# Side-chain changes in a minibinder against a Haloarculaceae glutamyl-tRNA reductase dimerisation domain protein

A lone proline sits among the leucines and valines of this binding site, a helical surface that also carries arginines and other polar residues. The target is the tetrapyrrole biosynthesis glutamyl-tRNA reductase dimerisation domain-containing protein from Haloarculaceae, and the sequence shown may be one domain of it.

Target sequence: MSRNTESPVDVDEALTHIDSRGAKIRKEQLERTLSQLQADSELTADQRLAVERLSERLVDRLLAVPRASLQDAAQNADEETIETAMSLFE

Starting minibinder, 88 residues: PSLRERLKKEYKKIKKKVLKKLGIKHKKVYREIEKYIDDNKDKIIEMVLEELSGFSDDTVVKIVQIYVYDTILIRARPFSKMELVIHN

Predicted starting complex, target first:
């Protein structure tokens, strides 16, 4: 127990953690996939950028709903909704 | 079949794999993930078609099988207890 009276939810910290975890895992899997594709054939610079852009768009799509849900739950102090959103990003 | 039709088939396979891995122990979470997968199907397929137009169809399908599955699976996993302490 770090504090006696702190609110159970820090939405900004949760959003930052979700962003960091999604980006890190995505980047690692992207790097492995690009390496595998390049072993089979050469990728042009445009093809590499396309895969990277798709990866970014997928992560943005996945996180957009949880960000809105977390912000809405914080406004309404809805801890159950916050826990549900956080559990989706394990 | 067209690439779009192949991607719709692959997305359906991915949906089944993700939902099977989640199981039915927490029906509310299961239904929220199912709804998310269904609601985003067309958008994700359009993103793939737009961004990967420079690849062969077989390579696009391979990328979808890897990336879209892992991306959705990341969304489906629960957070660890250490991350949930923030809620406490």
């Amino acid at each position: 127990m770090s504090r006696n009276t702190e609110s159970p939810v820090d939405v900004d910290e949760a959003l930052t953690h979700i962003d960091s975890r999604g980006a890190k895992i995505r980047k690692e899997q992207l790097e492995r996939t690009l390496s595998q594709l390049q072993a089979d054939s050469e990728l042009t610079a445009d093809q590499r950028l396309a895969v990277e852009r798709l990866s970014e768009r997928l992560v943005d799509r996945l996180l957009a709903v949880p960000r809105a849900s977390l912000q809405d739950a914080a406004q309404n102090a809805d801890e159950e909704t916050i826990e549900t959103a956080m559990s989706l990003f394990e | 079949p067209s690439l779009r039709e192949r991607l719709k088939k692959e997305y359906k396979k991915i949906k089944k794999k993700v939902l099977k891995k989640l199981g039915i122990k927490h029906k509310k979470v299961y239904r929220e993930i199912e709804k998310y997968i269904d609601d985003n199907k067309d958008k994700i397929i359009e993103m793939v078609l737009e961004e990967l137009s420079g690849f062969s169809d077989d390579t696009v399908v391979k990328i979808v099988q890897i990336y879209v599955y892992d991306t959705i699976l990341i969304r489906a996993r629960p957070f660890s207890k250490m991350e949930l302490v923030i809620h406490n």

The binder met the target with its second and third helices and the loop between them. Each candidate was made from the baseline, the best design up to that point, and compared with it. All structures and outcomes here are computed predictions, with no experiment behind them.

1. Arg77→Phe + Leu84→Met left the modelled interaction about as strong as before. Both positions lay on the binder's third helix. Arg77 had only grazed target Glu90, and Phe77 found no lasting partner, nor did either residue at position 84. The binder shifted on the target, but the new hydrophobic side chains stayed out of the interface, and the starting design remained the baseline.

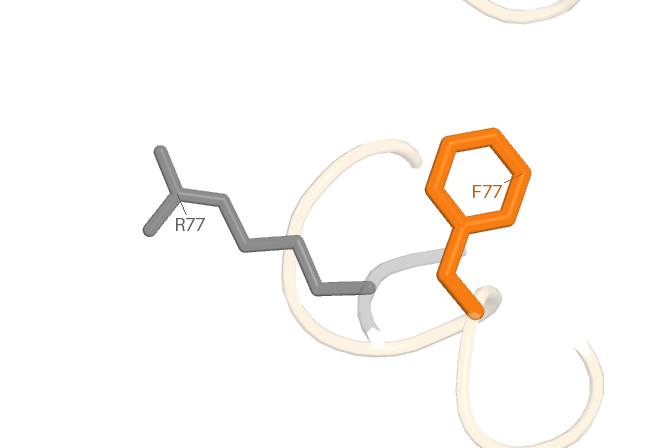
Arg77→Phe, with the old binder laid onto the new pose, the old side chain gray and the new one orange; target residues, blue in close-ups, are too distant to appear. These views use one predicted model apiece and draw its polar contacts as dashes; the text goes by what most predictions agree on, which may be fewer bonds.

2. Arg75→Ile made the modelled interaction much stronger. The arginine, on the third helix, had rested against target Leu62 and hydrogen-bonded to its backbone. Isoleucine gave up that bond and nestled among target Val59, Leu62 and Leu63. The pose shifted, bringing binder Met82 against target Ala85 and binder Val85 against target Thr84. This hydrophobic patch probably suited a compact nonpolar side chain better than a charged one, which is costly to bury. The candidate became the baseline.

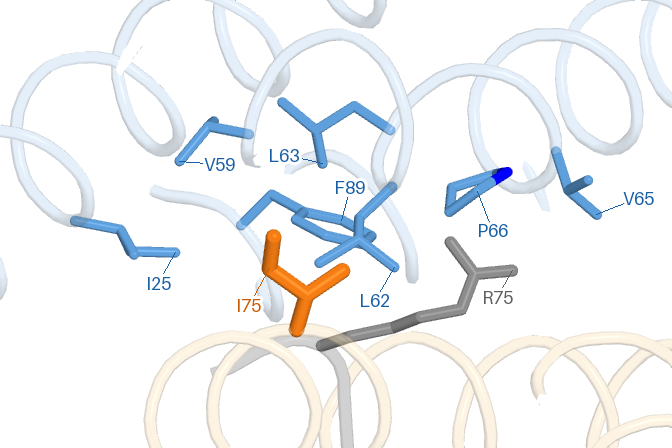
Arg75→Ile, with target residues including Val59, Leu62 and Leu63.

3. With Asn40→Glu + Tyr67→Met, the modelled interaction held steady. On the second helix, Glu40 kept the asparagine's contacts with target Arg61 and Leu62 and added a salt bridge to that arginine. On the third, Met67 touched target Thr33, Ser55 and Leu58 as the tyrosine had, but exchanged Gln29 for Leu30 and Leu54. Binder Thr71 replaced Ile75 against target Val59. Gains and losses may have cancelled, and neither mutation was kept.

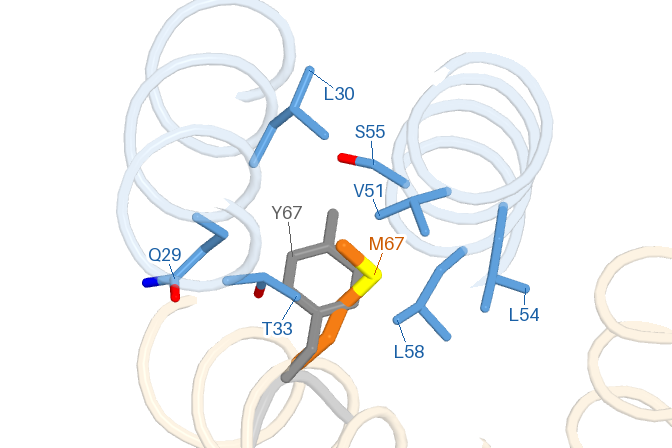
Tyr67→Met, with target residues including Leu30, Thr33, Leu54 and Leu58.

4. Glu51→Gln + Tyr67→Thr weakened the modelled interaction. Glu51, on the second helix, had formed salt bridges with target Arg53 and Arg57; the neutral glutamine lost both while still lying against target Leu54 and Arg57. The short Thr67 scarcely reached target Gln29, Thr33 and Leu58, which the tyrosine had covered. Lost charge pairing, poorer filling of the space or both could have been responsible. The baseline stood.

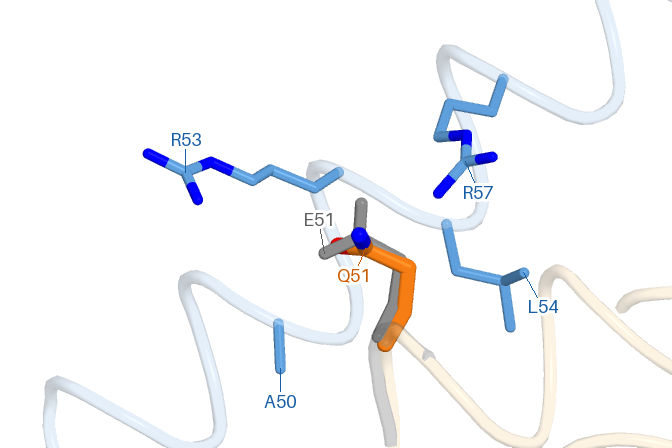
Glu51→Gln beside target Ala50, Arg53, Leu54 and Arg57.

5. Phe55→Leu made little difference to the modelled interaction. In the binder's loop, the phenylalanine had lain against target Gln47 and Val51, whereas leucine reached only Gln47. Nearby, binder Leu52 picked up target Val51, which may have compensated for the smaller side chain. Phenylalanine was retained.

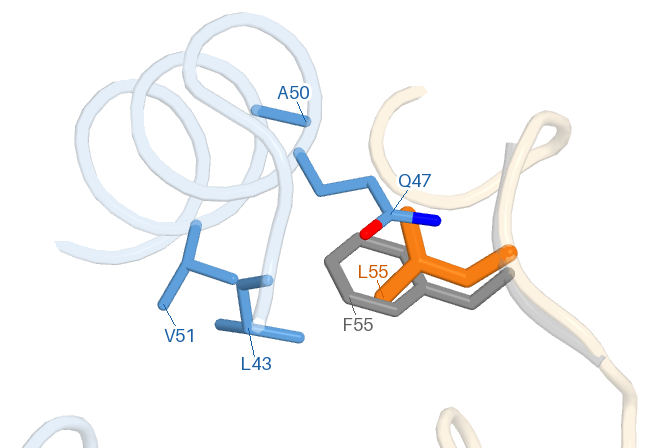
Phe55→Leu near target Leu43, Gln47, Ala50 and Val51.

6. After Lys62→Gln, the modelled interaction was essentially unchanged. This third-helix lysine had leaned on target Leu37 and formed a salt bridge with target Asp40. Glutamine replaced both contacts with a hydrogen bond to the same aspartate. A neutral polar partner apparently served about as well as a charged one, and the baseline kept its lysine.

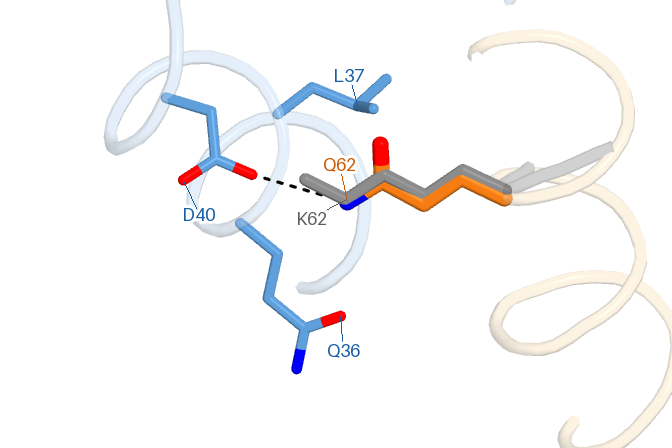
Lys62→Gln with target Gln36, Leu37 and Asp40.

7. Ile44→Val neither strengthened nor weakened the modelled interaction appreciably. Valine is one carbon smaller, but it still reached target Leu58 from the second helix, which probably explains the tolerance. Elsewhere, binder Tyr67 gained a hydrogen bond to the backbone of target Ser55, and binder Ile75 lost touch with target Val59. The mutation was set aside.

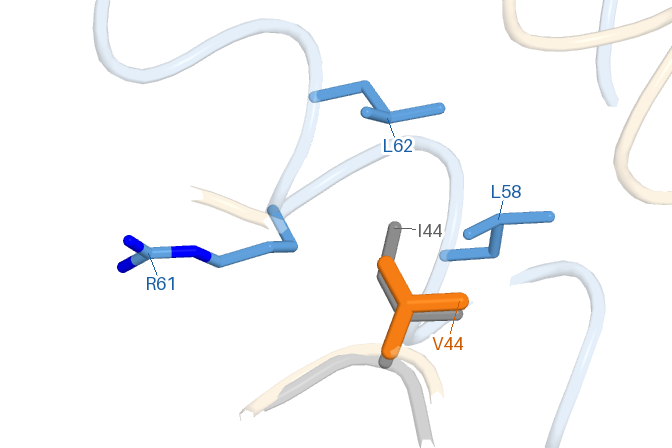
Ile44→Val alongside target Leu58, Arg61 and Leu62.

8. Thr71→Tyr gave a modelled interaction of about the same strength. The threonine, on the third helix, had touched target Leu58 and Leu62. Tyrosine left Leu62 but spread across target Ile25, Arg26, Gln29, Leu58 and Val59, hydrogen-bonding to Ser55 and the backbone of Arg26. Binder Ile75 again lost target Val59. The contacts alone do not explain why so much extra reach brought no benefit, and threonine stayed.

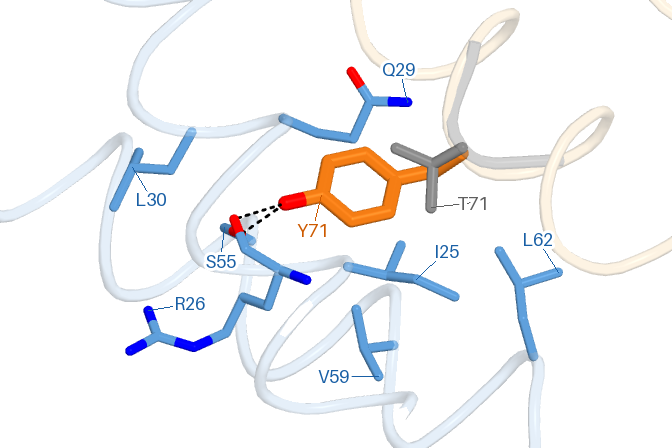
Thr71→Tyr, with target residues including Ile25, Arg26, Gln29, Ser55 and Val59.

9. With Phe55→Trp, the modelled interaction stayed level with the baseline. The larger ring preserved the loop's contacts with target Gln47 and Val51 and extended to target Leu43. Taken with the leucine candidate, this suggested that the position accepted hydrophobic side chains of several sizes without rewarding bulk. Tryptophan was not carried forward.

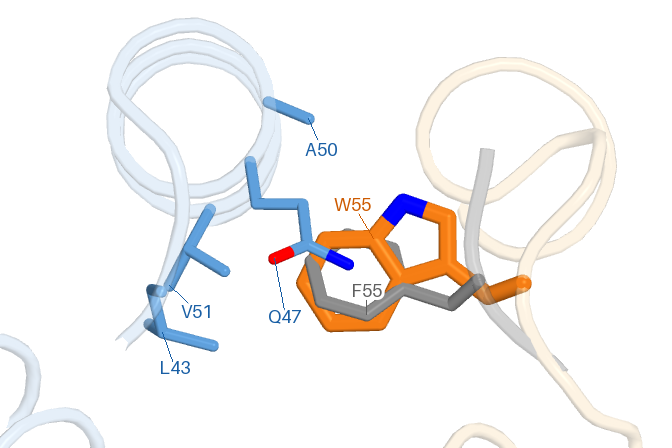
Phe55→Trp near target Leu43, Gln47, Ala50 and Val51.

10. Phe79→Asn made the modelled interaction much weaker. From the third helix, the phenylalanine had covered target Val65 and Pro66, the site's proline. Asparagine kept only the proline contact, while binder Ile75 parted from target Val59 and binder Val85 from target Thr84. Valine and proline side chains offer an amide no hydrogen bonds, so replacing the ring probably removed a hydrophobic anchor that also steadied its neighbours. Phe79 was retained.

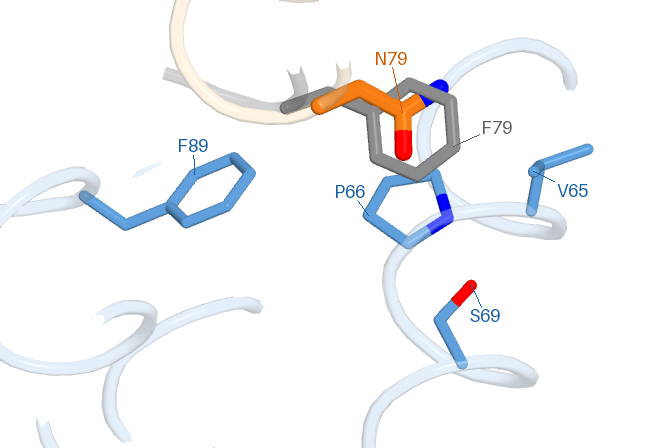
Phe79→Asn with target Val65, Pro66, Ser69 and Phe89.

11. Lys43→Tyr + Val85→Leu had no clear effect on the modelled interaction. On the second helix, tyrosine stayed against target Arg61 while removing a positive charge that had sat close to it. Near the end of the third helix, Leu85 kept target Thr84 and traded Glu80 for Thr81 and Ala85. Binder Asp70 also lost its salt bridge to target Arg32. Any relief of repulsion was apparently small or offset, and the pair was dropped.

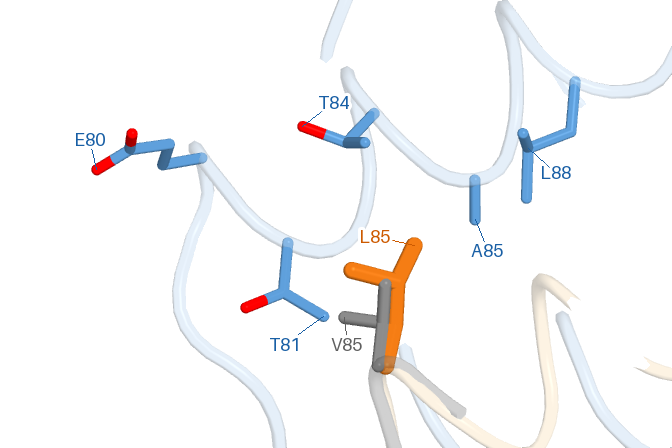
Val85→Leu beside target Glu80, Thr81, Thr84, Ala85 and Leu88.

12. Following Lys81→Arg, the modelled interaction remained much the same. Both side chains rested on target Leu88 from the third helix, and binder Leu52 gained a contact with target Val51. Lysine and arginine each carry a positive charge on a long hydrocarbon stem, so the leucine probably met a similar surface. The baseline did not change.

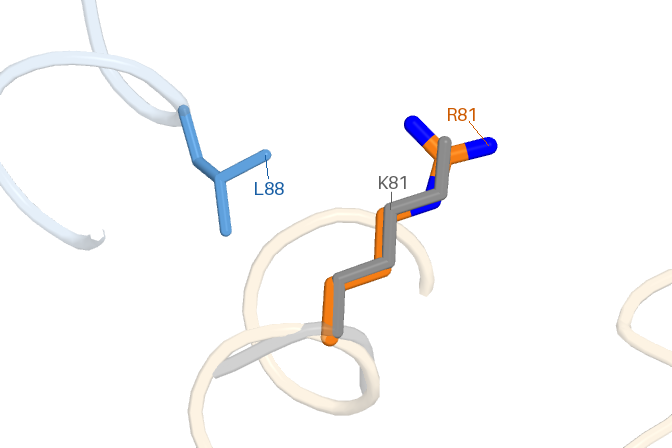
Lys81→Arg next to target Leu88.

13. Tyr67→Leu + Ile74→Asn strengthened the modelled interaction. Leu67 preserved the tyrosine's contacts with target Gln29, Thr33, Ser55 and Leu58 and added Leu54. Farther along the third helix, Asn74 touched target Ile25 as the isoleucine had. Binder Leu52, Ile66 and Val68 gained contacts with target Val51, Thr33 and Leu58, respectively. Leucine may have let the helices fit more snugly, but neither mutation was tried alone, so the gain belongs to the pair. Both entered the baseline.

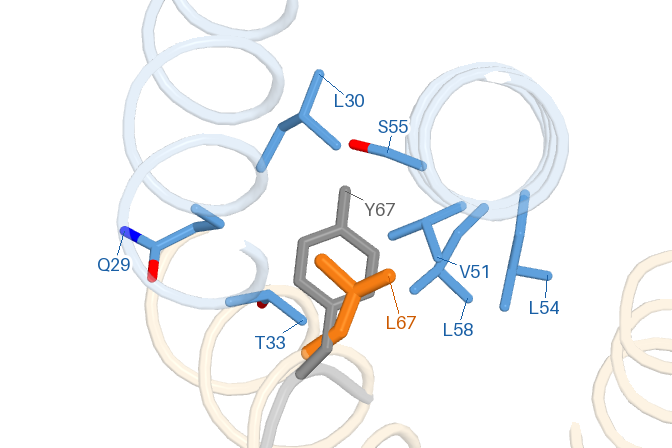
Tyr67→Leu, with target residues including Gln29, Thr33, Leu54, Ser55 and Leu58.

14. Val48→Trp produced no real change in the modelled interaction. Despite its size, tryptophan at this second-helix position touched only target Leu54, just as valine had. Binder Leu52 came away from target Ala50 and Val51, and binder Asn40 from target Leu62. Whatever the ring contributed may have been paid for in lost packing elsewhere, and valine stayed.

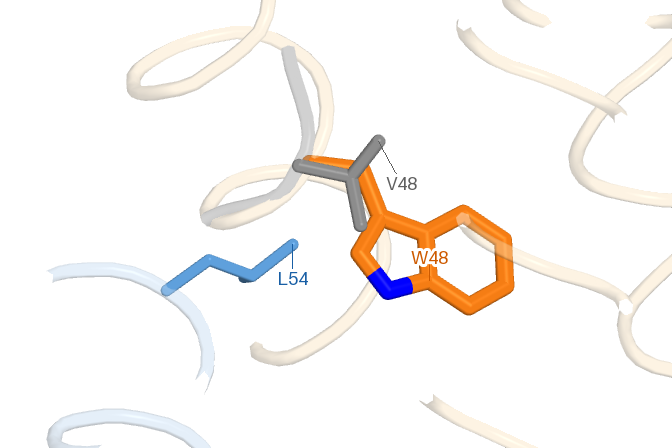
Val48→Trp next to target Leu54.

15. With Phe55→Asp, the modelled interaction became weaker. Aspartate still touched target Gln47 and even hydrogen-bonded to it, but no longer reached Val51. Binder Leu52 also lost target Ala50 and Val51, although binder Ile63 picked up the latter. Since leucine and tryptophan had both been tolerated here, the likely problem was a short, charged side chain facing a largely nonpolar patch. The mutation was discarded.

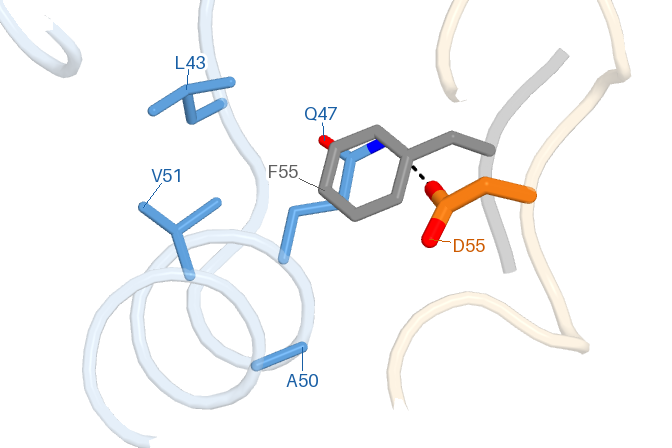
Phe55→Asp near target Leu43, Gln47, Ala50 and Val51.

16. Asp70→Gly yielded a stronger modelled interaction. The aspartate, on the third helix, had lain against target Gln29 and formed a salt bridge with target Arg32. Glycine lost the bridge and only brushed Gln29, while binder Ile75 gained a contact with target Ile25. Removing the side chain may have let the helix settle closer, though the contacts do not fully explain the result and glycine usually destabilises helices. This candidate became the baseline.

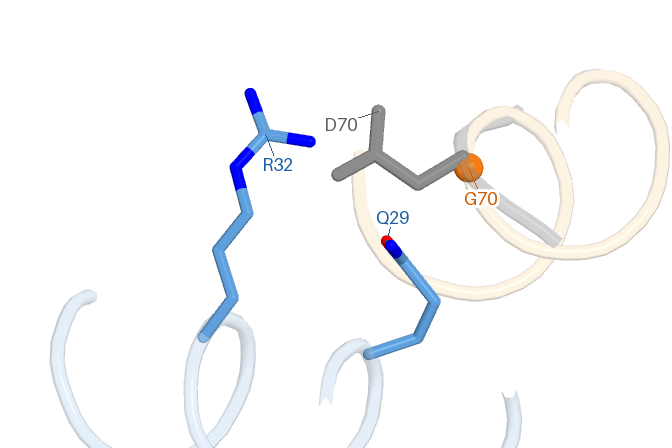
Asp70→Gly with target Gln29 and Arg32.

The best design overall carried Tyr67→Leu + Asp70→Gly + Ile74→Asn + Arg75→Ile. Its modelled interaction was much stronger than that of the starting design, and its interface was predicted with confidence.

Final sequence: PSLRERLKKEYKKIKKKVLKKLGIKHKKVYREIEKYIDDNKDKIIEMVLEELSGFSDDTVVKIVQILVYGTILNIARPFSKMELVIHN

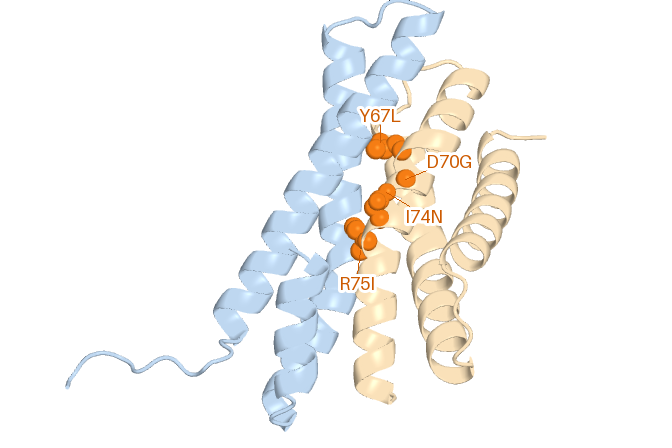
The whole final complex, with the target pale blue, the binder pale orange and the side chains that differ from the start as orange spheres.

Against this target, the predictions favor nonpolar side chains along the binder's third helix. The clearest cases are isoleucine at position 75, facing target Val59, Leu62 and Leu63, and phenylalanine at 79, over target Val65 and Pro66. Leucine at binder position 67, against target Leu54 and Leu58, is favored in combination with asparagine at 74, and glycine is preferred to aspartate at 70. The binder's loop suits a hydrophobic residue at 55, whether leucine, phenylalanine or tryptophan. On its second helix, Glu51 seems worth keeping opposite target Arg53 and Arg57, although it was never changed alone.

The predictions disfavor arginine at binder position 75, asparagine at 79, aspartate at 55, and glutamine at 51 combined with threonine at 67. Larger rings at 48, 55 and 71 brought no predicted gain, and salt bridges were an unreliable guide. What the predictions reward most clearly is a close nonpolar fit over the target's leucines, valines and proline.